# Designing a minibinder for a Bdellovibrio DUF4189 protein

The target is a DUF4189 domain-containing protein from Bdellovibrio, possibly just one domain of it.

Target sequence: MKKWIASLAILFMSELAAAAWGAIAYDTTTGAWGLSWGWYNQQQAESTAISYCGQPNCRVYITGQNTYLSLATSNYDKSWAGFGRATVKYESMYWSMYYCNQGYYSCTLKASFPTNQ

Starting binder, 83 residues: MDKYKEIDLTKEEFFKLYKISIENGDEPNGIYDSDNPNIGTYFFKLPDSDKYVLGLFDEDNEEFVKSYLIPSEKELFKALAEL

The predicted pose of the binder on its target:
Amino acid sequence: MKKWIASLAILFMSELAAAAWGAIAYDTTTGAWGLSWGWYNQQQAESTAISYCGQPNCRVYITGQNTYLSLATSNYDKSWAGFGRATVKYESMYWSMYYCNQGYYSCTLKASFPTNQ
Amino acid sequence: MDKYKEIDLTKEEFFKLYKISIENGDEPNGIYDSDNPNIGTYFFKLPDSDKYVLGLFDEDNEEFVKSYLIPSEKELFKALAEL
Repeated sequence: MKKWIASLAILFMSELAAAAWGAIAYDTTTGAWGLSWGWYNQQQAESTAISYCGQPNCRVYITGQNTYLSLATSNYDKSWAGFGRATVKYESMYWSMYYCNQGYYSCTLKASFPTNQ
Repeated sequence: MDKYKEIDLTKEEFFKLYKISIENGDEPNGIYDSDNPNIGTYFFKLPDSDKYVLGLFDEDNEEFVKSYLIPSEKELFKALAEL
């Protein structure tokens, strides 16, 4: 009886930790962007990121659960951005810069954040 | 950041090397918009080198308060992630 309750509580807390979604939305025409984190539902994370991005052409380009998300944007072309996802912050940052540089040399690393803040 | 060699670059010296790195197509190079709005974080691959430079620019005083020589791309991103 008590052993089962303790095991169930551990599983329940693990599920709560795994429910932290985040997203990055970007508008390739204006360069607007929006971030979201800490959502239990992926769709809520995506909708929130779009809302913060605040422009008609905002779209979600990356989402993740219990991970780091990073955004880098081109300093020359608003239509180009790089998005990174990794469980280690510096790897997420690396990938965002890597993909942004595929289009253009100079990029600004705009954000890097954990979805489970 | 304690483990990286500090280097003494003036604003003019720093941005000269920064521009050369960009013009050469050396990667990565750019700015990190960290949580500290008073500090501009600039980084670039040192021209003709396998090393990188990371500079902390005081926006109010318009000078670099610290610049670091970073031995690899991986260490550069580890350093950026600490900011």

The target's site combines a helical face (Lys89, Tyr90, Met93, Tyr94, Met97, Tyr98, Asn101, Gln102), a loop (Tyr105, Ser106) and a strand (Cys107 to Lys110). Initially, the binder's second helix lies against that face, and its first strand runs alongside the target's strand.

All structures and effects here are predictions from a structural model, plausible but unverified by experiment. Each variant adds one binder mutation to the baseline, the best design so far.

## 1. Binder position 36

Predicted weaker or stronger: the binder with p.Asn36Asp?

Result: Neither. This loop position makes no lasting target contact as Asn or Asp, so the added negative charge probably has little to act on. The baseline stays.

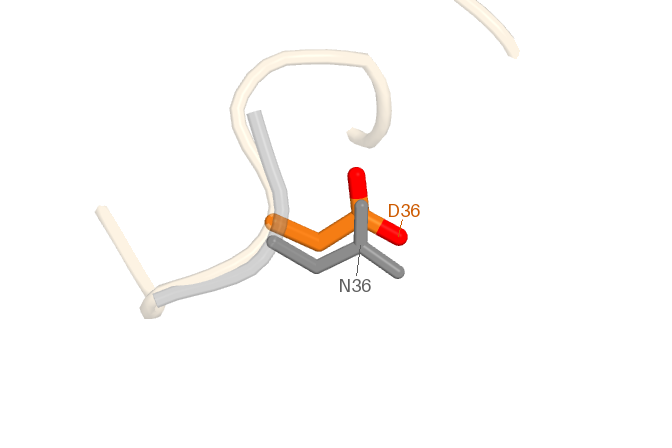
Close-up of p.Asn36Asp, with the old side chain gray and the new one orange; target residues, blue in these views, are too distant to appear. These views use one predicted model apiece and draw its polar contacts as dashes; the discussion ignores those that don't recur across predictions.

## 2. Binder position 77

What does p.Phe77Tyr do to predicted binding?

Result: Nothing notable. Both rings, projecting from the second helix, nestle among the target's Tyr90, Met93, Tyr94 and Met97. The added hydroxyl seems tolerated but offers no clear gain, so Phe77 remains.

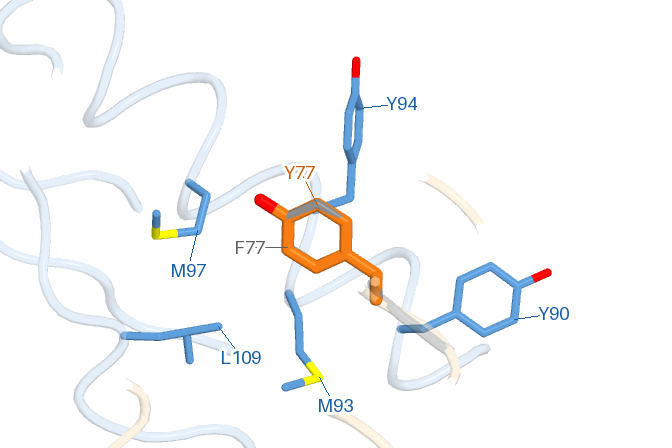
Mutation p.Phe77Tyr with target Tyr90, Met93, Tyr94, Met97 and Leu109.

## 3. Binder position 81

Compare the p.Ala81Asp variant with the baseline: which is predicted to bind more tightly?

Result: The baseline, by far. Ala81, in the second helix, rests against the target's Lys89 and Tyr90. With Asp, the model finds no reliable binding arrangement. Although a lysine is nearby, the larger, charged side chain may not fit.

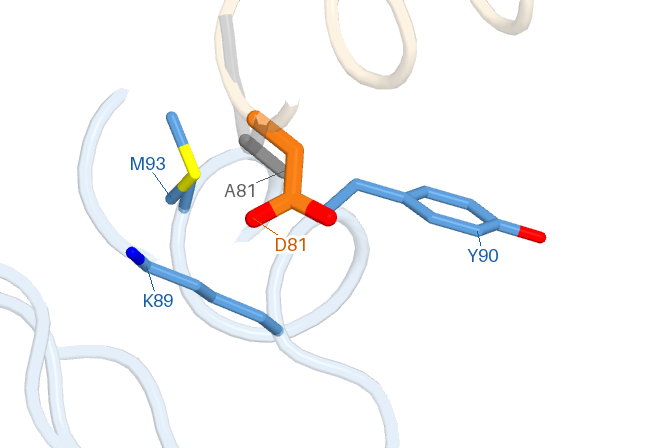
Mutation p.Ala81Asp with target Lys89, Tyr90 and Met93.

## 4. Binder position 27

Is the p.Glu27Lys variant expected to bind worse than the baseline?

Result: No, better. Glu27, in a loop, lies against the target's Asn101. Lys keeps that contact, hydrogen-bonds to the Asn101 backbone and reaches target Tyr105. Unlike a carboxylate, its amino group can donate a hydrogen bond to a backbone carbonyl, which may explain the gain.

Elsewhere, binder Ile22 meets target Tyr105, binder Asn29 hydrogen-bonds to the target's Ser106 backbone, and binder Asp33 meets target Thr108. This variant becomes the baseline.

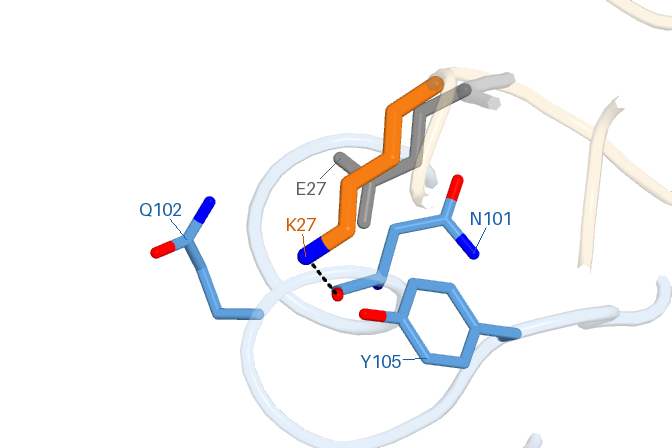
Mutation p.Glu27Lys with target Asn101, Gln102 and Tyr105.

## 5. Binder position 25

Weaker or stronger in the model: the binder with p.Gly25Leu?

Result: Much weaker. Gly25 only grazes the target's Tyr105, and the Leu variant cannot be placed with confidence. Glycine may allow a loop shape that leucine resists, or the new side chain may lack room.

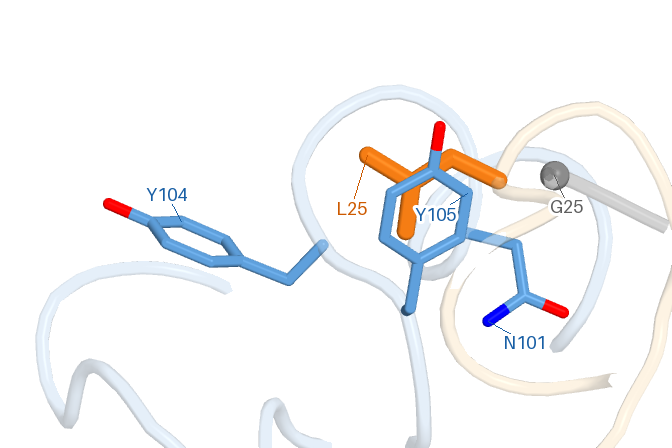
Mutation p.Gly25Leu, laid onto the earlier design's pose, with target Asn101, Tyr104 and Tyr105.

## 6. Binder position 43

What is p.Phe43Asp expected to do to binding?

Result: It weakens binding greatly. Phe43, on the second strand, leans on the target's Met97, while Asp yields no dependable complex. Aromatic rings pair well with methionine, and a short carboxylate probably cannot replace that broad surface.

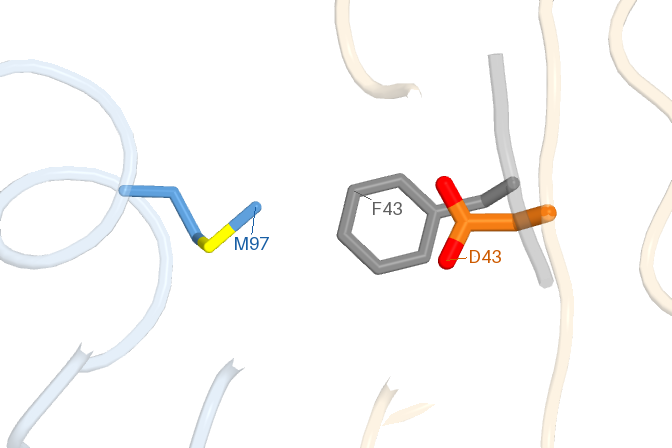
Mutation p.Phe43Asp with target Met97.

## 7. Binder position 77

Between the p.Phe77Met variant and the baseline, which has the tighter predicted binding?

Result: The baseline, by a wide margin. Met still reaches the target's Tyr90, Tyr94 and Met97 but loses Met93. Since Tyr is tolerated here, the site appears to need a flat, rigid ring, with hydrophobicity alone falling short.

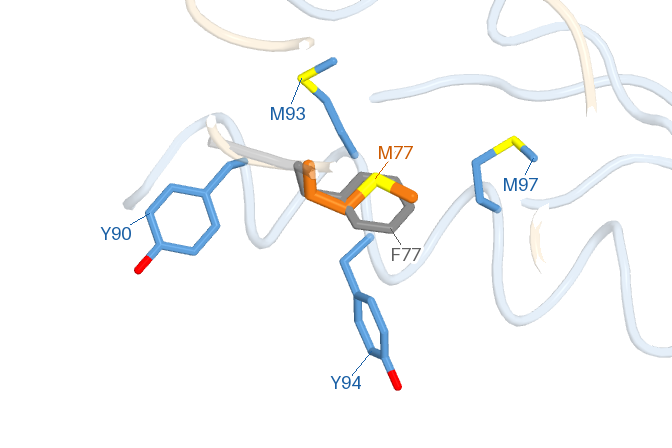
Mutation p.Phe77Met with target Tyr90, Met93, Tyr94 and Met97.

## 8. Binder position 81

Does the model make the p.Ala81Leu variant a worse binder than the baseline?

Result: Yes, far worse. Alanine's fit against the target's Lys89 and Tyr90 gives way to an uncertain placement of the binder. Nonpolar Leu and charged Asp both fare badly, which points to size as the shared problem.

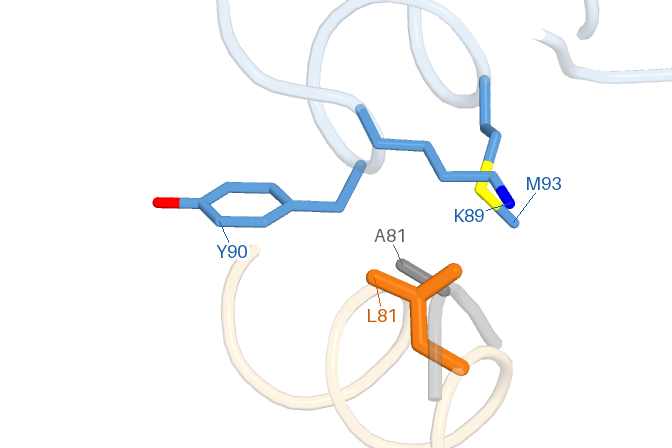
Mutation p.Ala81Leu with target Lys89, Tyr90 and Met93.

## 9. Binder position 32

Predicted weaker or stronger: the binder with p.Tyr32Pro?

Result: Much weaker. Tyr32, on the first strand, covers the target's Met93 and Leu109. With Pro, no convincing complex emerges. Proline removes the aromatic ring and the backbone NH, so it probably harms both the packing and the strand's shape.

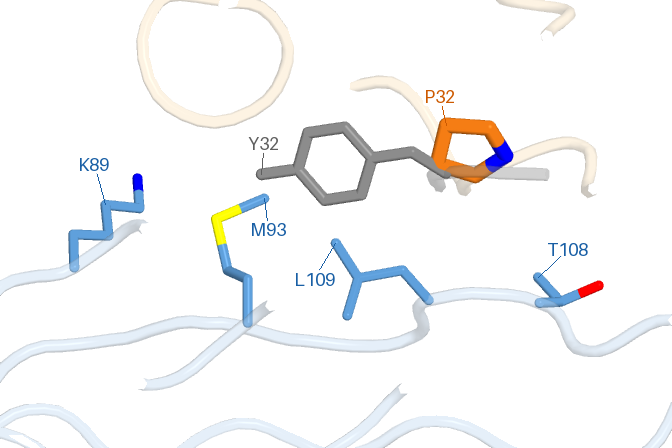
Mutation p.Tyr32Pro with target Lys89, Met93, Thr108 and Leu109.

## 10. Binder position 28

What does p.Pro28Phe do to modelled binding?

Result: It strengthens binding. Pro28, in a loop, just brushes the target's Asn101, whereas Phe settles against Tyr94, Met97, Tyr98 and Asn101. Covering this aromatic and methionine surface apparently outweighs the losses: binder Tyr18 gives up a hydrogen bond to target Ser106, and binder Ile22 and Lys27 leave target Tyr105. Phe28 joins Lys27 in the baseline.

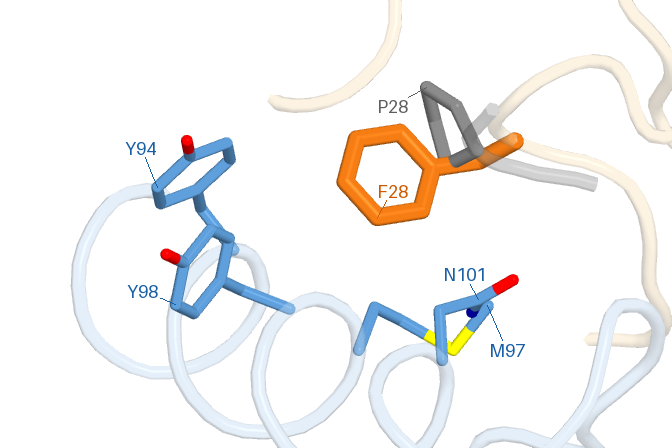
Mutation p.Pro28Phe with target Tyr94, Met97, Tyr98 and Asn101.

## 11. Binder position 33

Compare the p.Asp33Trp variant with the baseline: which is expected to bind more tightly?

Result: The baseline. Asp33, just past the first strand, forms a salt bridge with the target's Lys110 and a backbone hydrogen bond with Leu109. Trp loses both and lies against Thr108. Binder Ile31 leaves that threonine, while binder Leu80 gains contact with target Met93. The new packing seems a poor trade for the polar links.

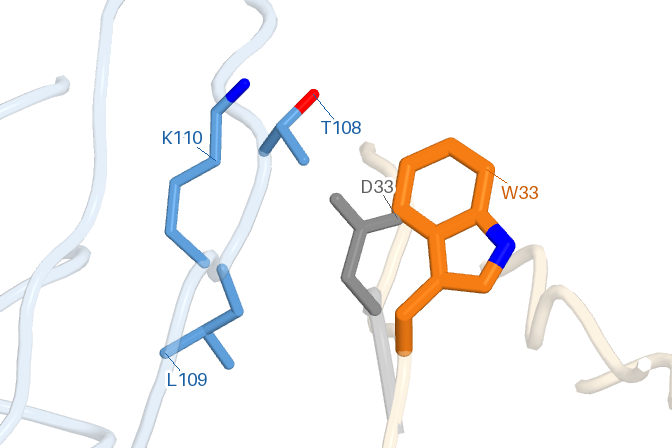
Mutation p.Asp33Trp with target Thr108, Leu109 and Lys110.

## 12. Binder position 32

Is the p.Tyr32Phe variant predicted to bind worse than the baseline?

Result: No, about equally. Phe covers the target's Met93 and Leu109 just as Tyr does, suggesting that the ring does the work and the hydroxyl is dispensable. Tyr32 remains.

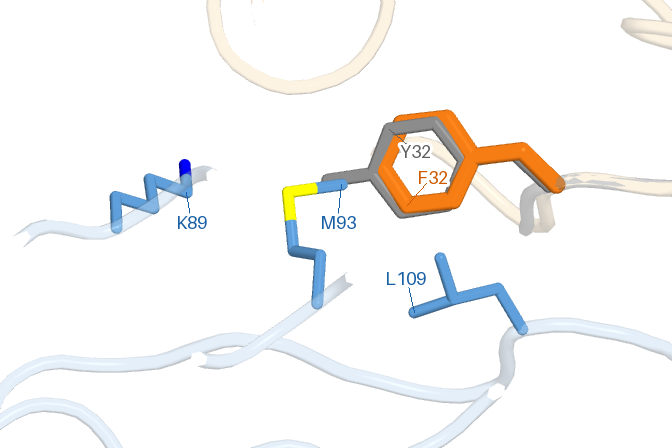
Mutation p.Tyr32Phe with target Lys89, Met93 and Leu109.

## 13. Binder position 80

Weaker or stronger in the model: the binder with p.Leu80Lys?

Result: Much weaker. Leu80, in the second helix, only skims the target's Met93, yet the Lys variant has no trustworthy placement. So light a contact hardly explains this. The charge may disturb nonpolar packing at the interface or within the binder.

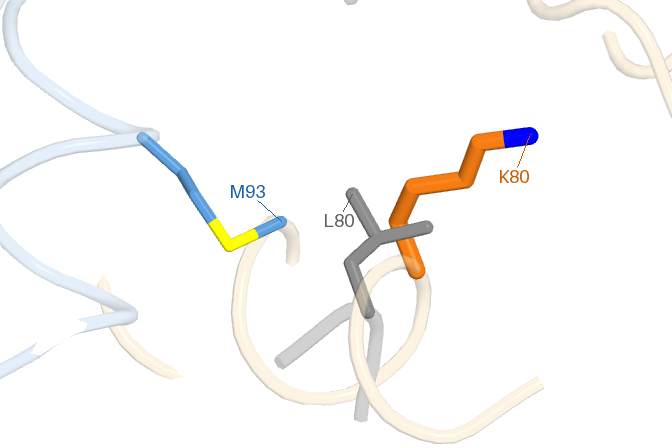
Mutation p.Leu80Lys with target Met93.

## 14. Binder position 30

What does p.Gly30Ala do to predicted binding?

Result: It weakens binding sharply. Gly30, on the first strand, lightly touches the target's Ser106 and Cys107. Ala presses on Cys107, and binder Ile31 loses target Thr108, although binder Lys27 gains a backbone hydrogen bond to target Asn101. Even a methyl group may crowd the paired strands.

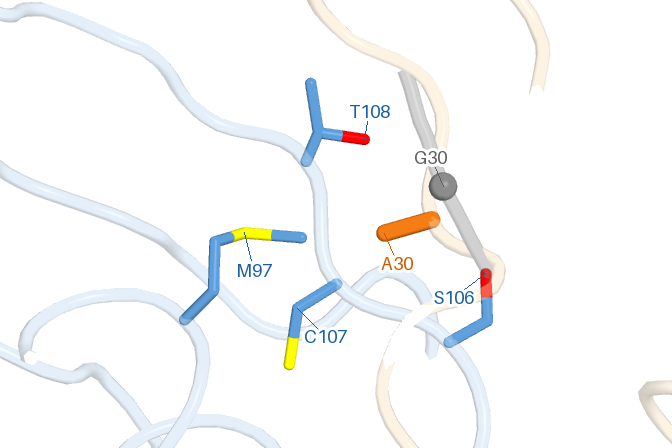
Mutation p.Gly30Ala with target Met97, Ser106, Cys107 and Thr108.

## 15. Binder position 32

Between the p.Tyr32Asn variant and the baseline, which has the tighter modelled binding?

Result: The baseline. Asn keeps the target's Leu109 but loses Met93. Binder Asp33 shifts its packing from target Lys110 to Thr108, while binder Ser34 gains a backbone hydrogen bond with target Leu109 and contact with Ala111. These additions apparently cannot replace a ring spanning the target's helix and strand.

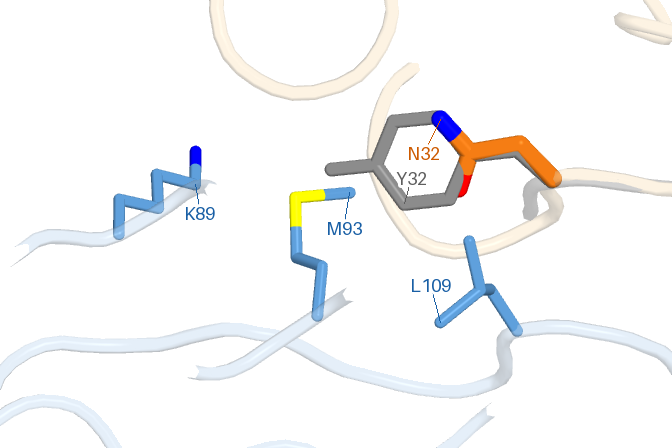
Mutation p.Tyr32Asn with target Lys89, Met93 and Leu109.

## 16. Binder position 29

Is the p.Asn29Thr variant expected to bind worse than the baseline?

Result: No, better. Asn29, in the loop before the first strand, grazes the target's Met97, Tyr105, Ser106 and Cys107. Thr grazes only Ser106 and Cys107, and binder Phe28 loses target Asn101. The contacts do not explain the gain, though threonine's preference for extended backbones might help. Thr29 enters the baseline.

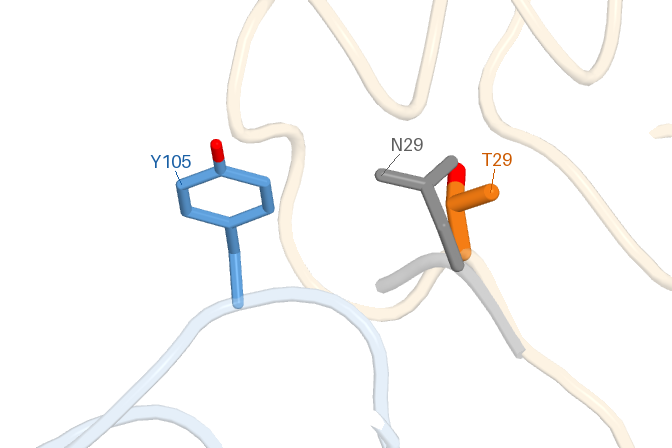
Mutation p.Asn29Thr with target Tyr105.

## 17. Binder position 20

Predicted weaker or stronger: the binder with p.Ile20Glu?

Result: Neither. This first-helix position has no persistent target contact with either side chain, which probably explains its tolerance of charge. Binder Lys27 loses its packing against target Asn101 at no evident cost. Ile20 remains.

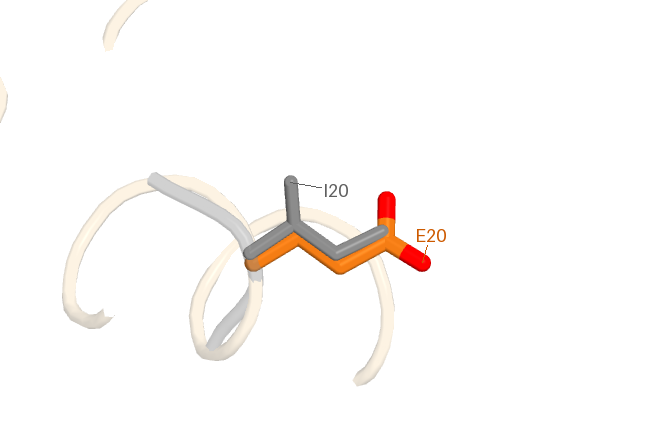
Mutation p.Ile20Glu, with no target residue near enough to draw.

## 18. Binder position 43

What is p.Phe43Leu expected to do to binding?

Result: It weakens binding greatly. Phe43 lies against the target's Met97, but with Leu the model cannot settle on a complex. Leu is nonpolar yet fares badly like Asp, so the ring's size and shape probably matter, perhaps also to the binder's fold.

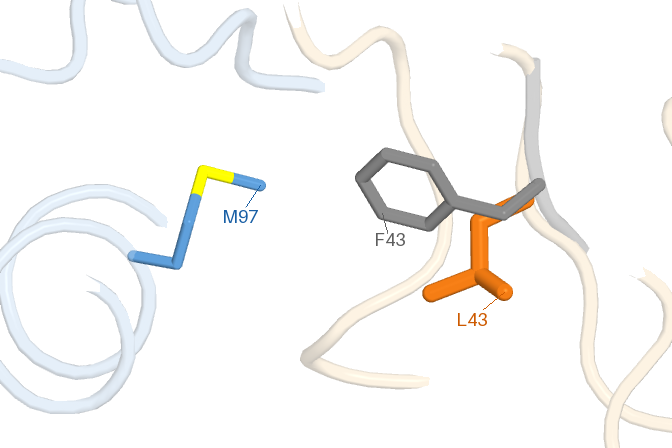
Mutation p.Phe43Leu with target Met97.

## 19. Binder position 31

Compare the p.Ile31Trp variant with the baseline: which is predicted to bind more tightly?

Result: The baseline. Ile31, on the first strand, makes backbone hydrogen bonds with the target's Cys107 and Leu109 and rests on Thr108. Trp keeps the Leu109 bond and Thr108 contact, reaches target Asn75 and adds a hydrogen bond to Thr108, but loses the Cys107 bond. Intact strand pairing seems to count for more than these extra contacts.

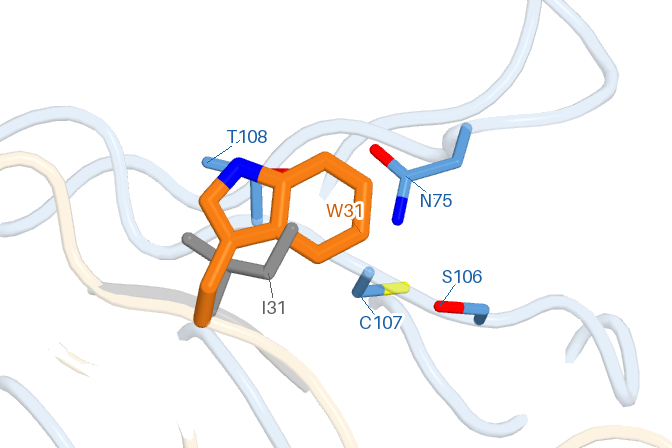
Mutation p.Ile31Trp with target Asn75, Ser106, Cys107 and Thr108.

## The final design

The best design carries p.Glu27Lys, p.Pro28Phe and p.Asn29Thr, all in one loop. It is predicted to bind far better than the starting binder, with a confidently modelled interface.

Final sequence: MDKYKEIDLTKEEFFKLYKISIENGDKFTGIYDSDNPNIGTYFFKLPDSDKYVLGLFDEDNEEFVKSYLIPSEKELFKALAEL

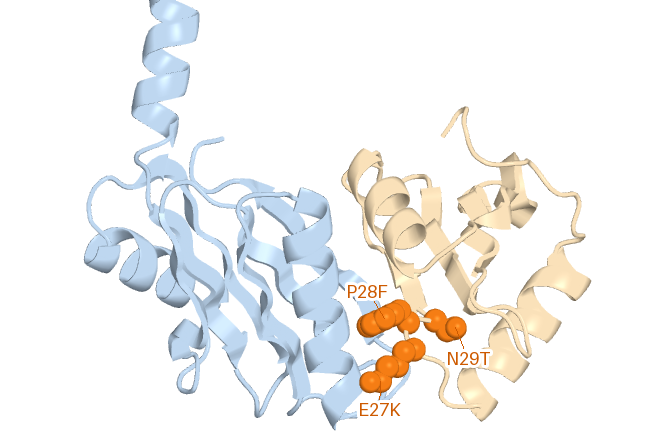
The whole final complex, with the target pale blue, the binder pale orange and the side chains that differ from the start as orange spheres.

## What this target wants

The predictions favor aromatic rings over the target's tyrosine- and methionine-rich helix. Binder Phe77 covers Tyr90, Met93, Tyr94 and Met97, Phe43 meets Met97, and Phe28 extends the coverage to Tyr98. Binder Tyr32 bridges target Met93 and Leu109. Either Phe or Tyr serves at positions 32 and 77, while every nonaromatic replacement tried at 32, 43 or 77 lowers predicted binding.

Along the target's strand, the model favors backbone pairing from binder Ile31 and Asp33, with Asp33 also forming a salt bridge to target Lys110. Tryptophan at either position costs a backbone hydrogen bond. In the preceding binder loop, Lys is preferred at 27, beside target Asn101, and Thr at 29, for reasons that remain unclear.

Finally, the predictions favor keeping binder Gly25, Gly30 and Ala81 small and Leu80 nonpolar. They argue against adding bulk or charge to a position simply because its contact with the target looks light.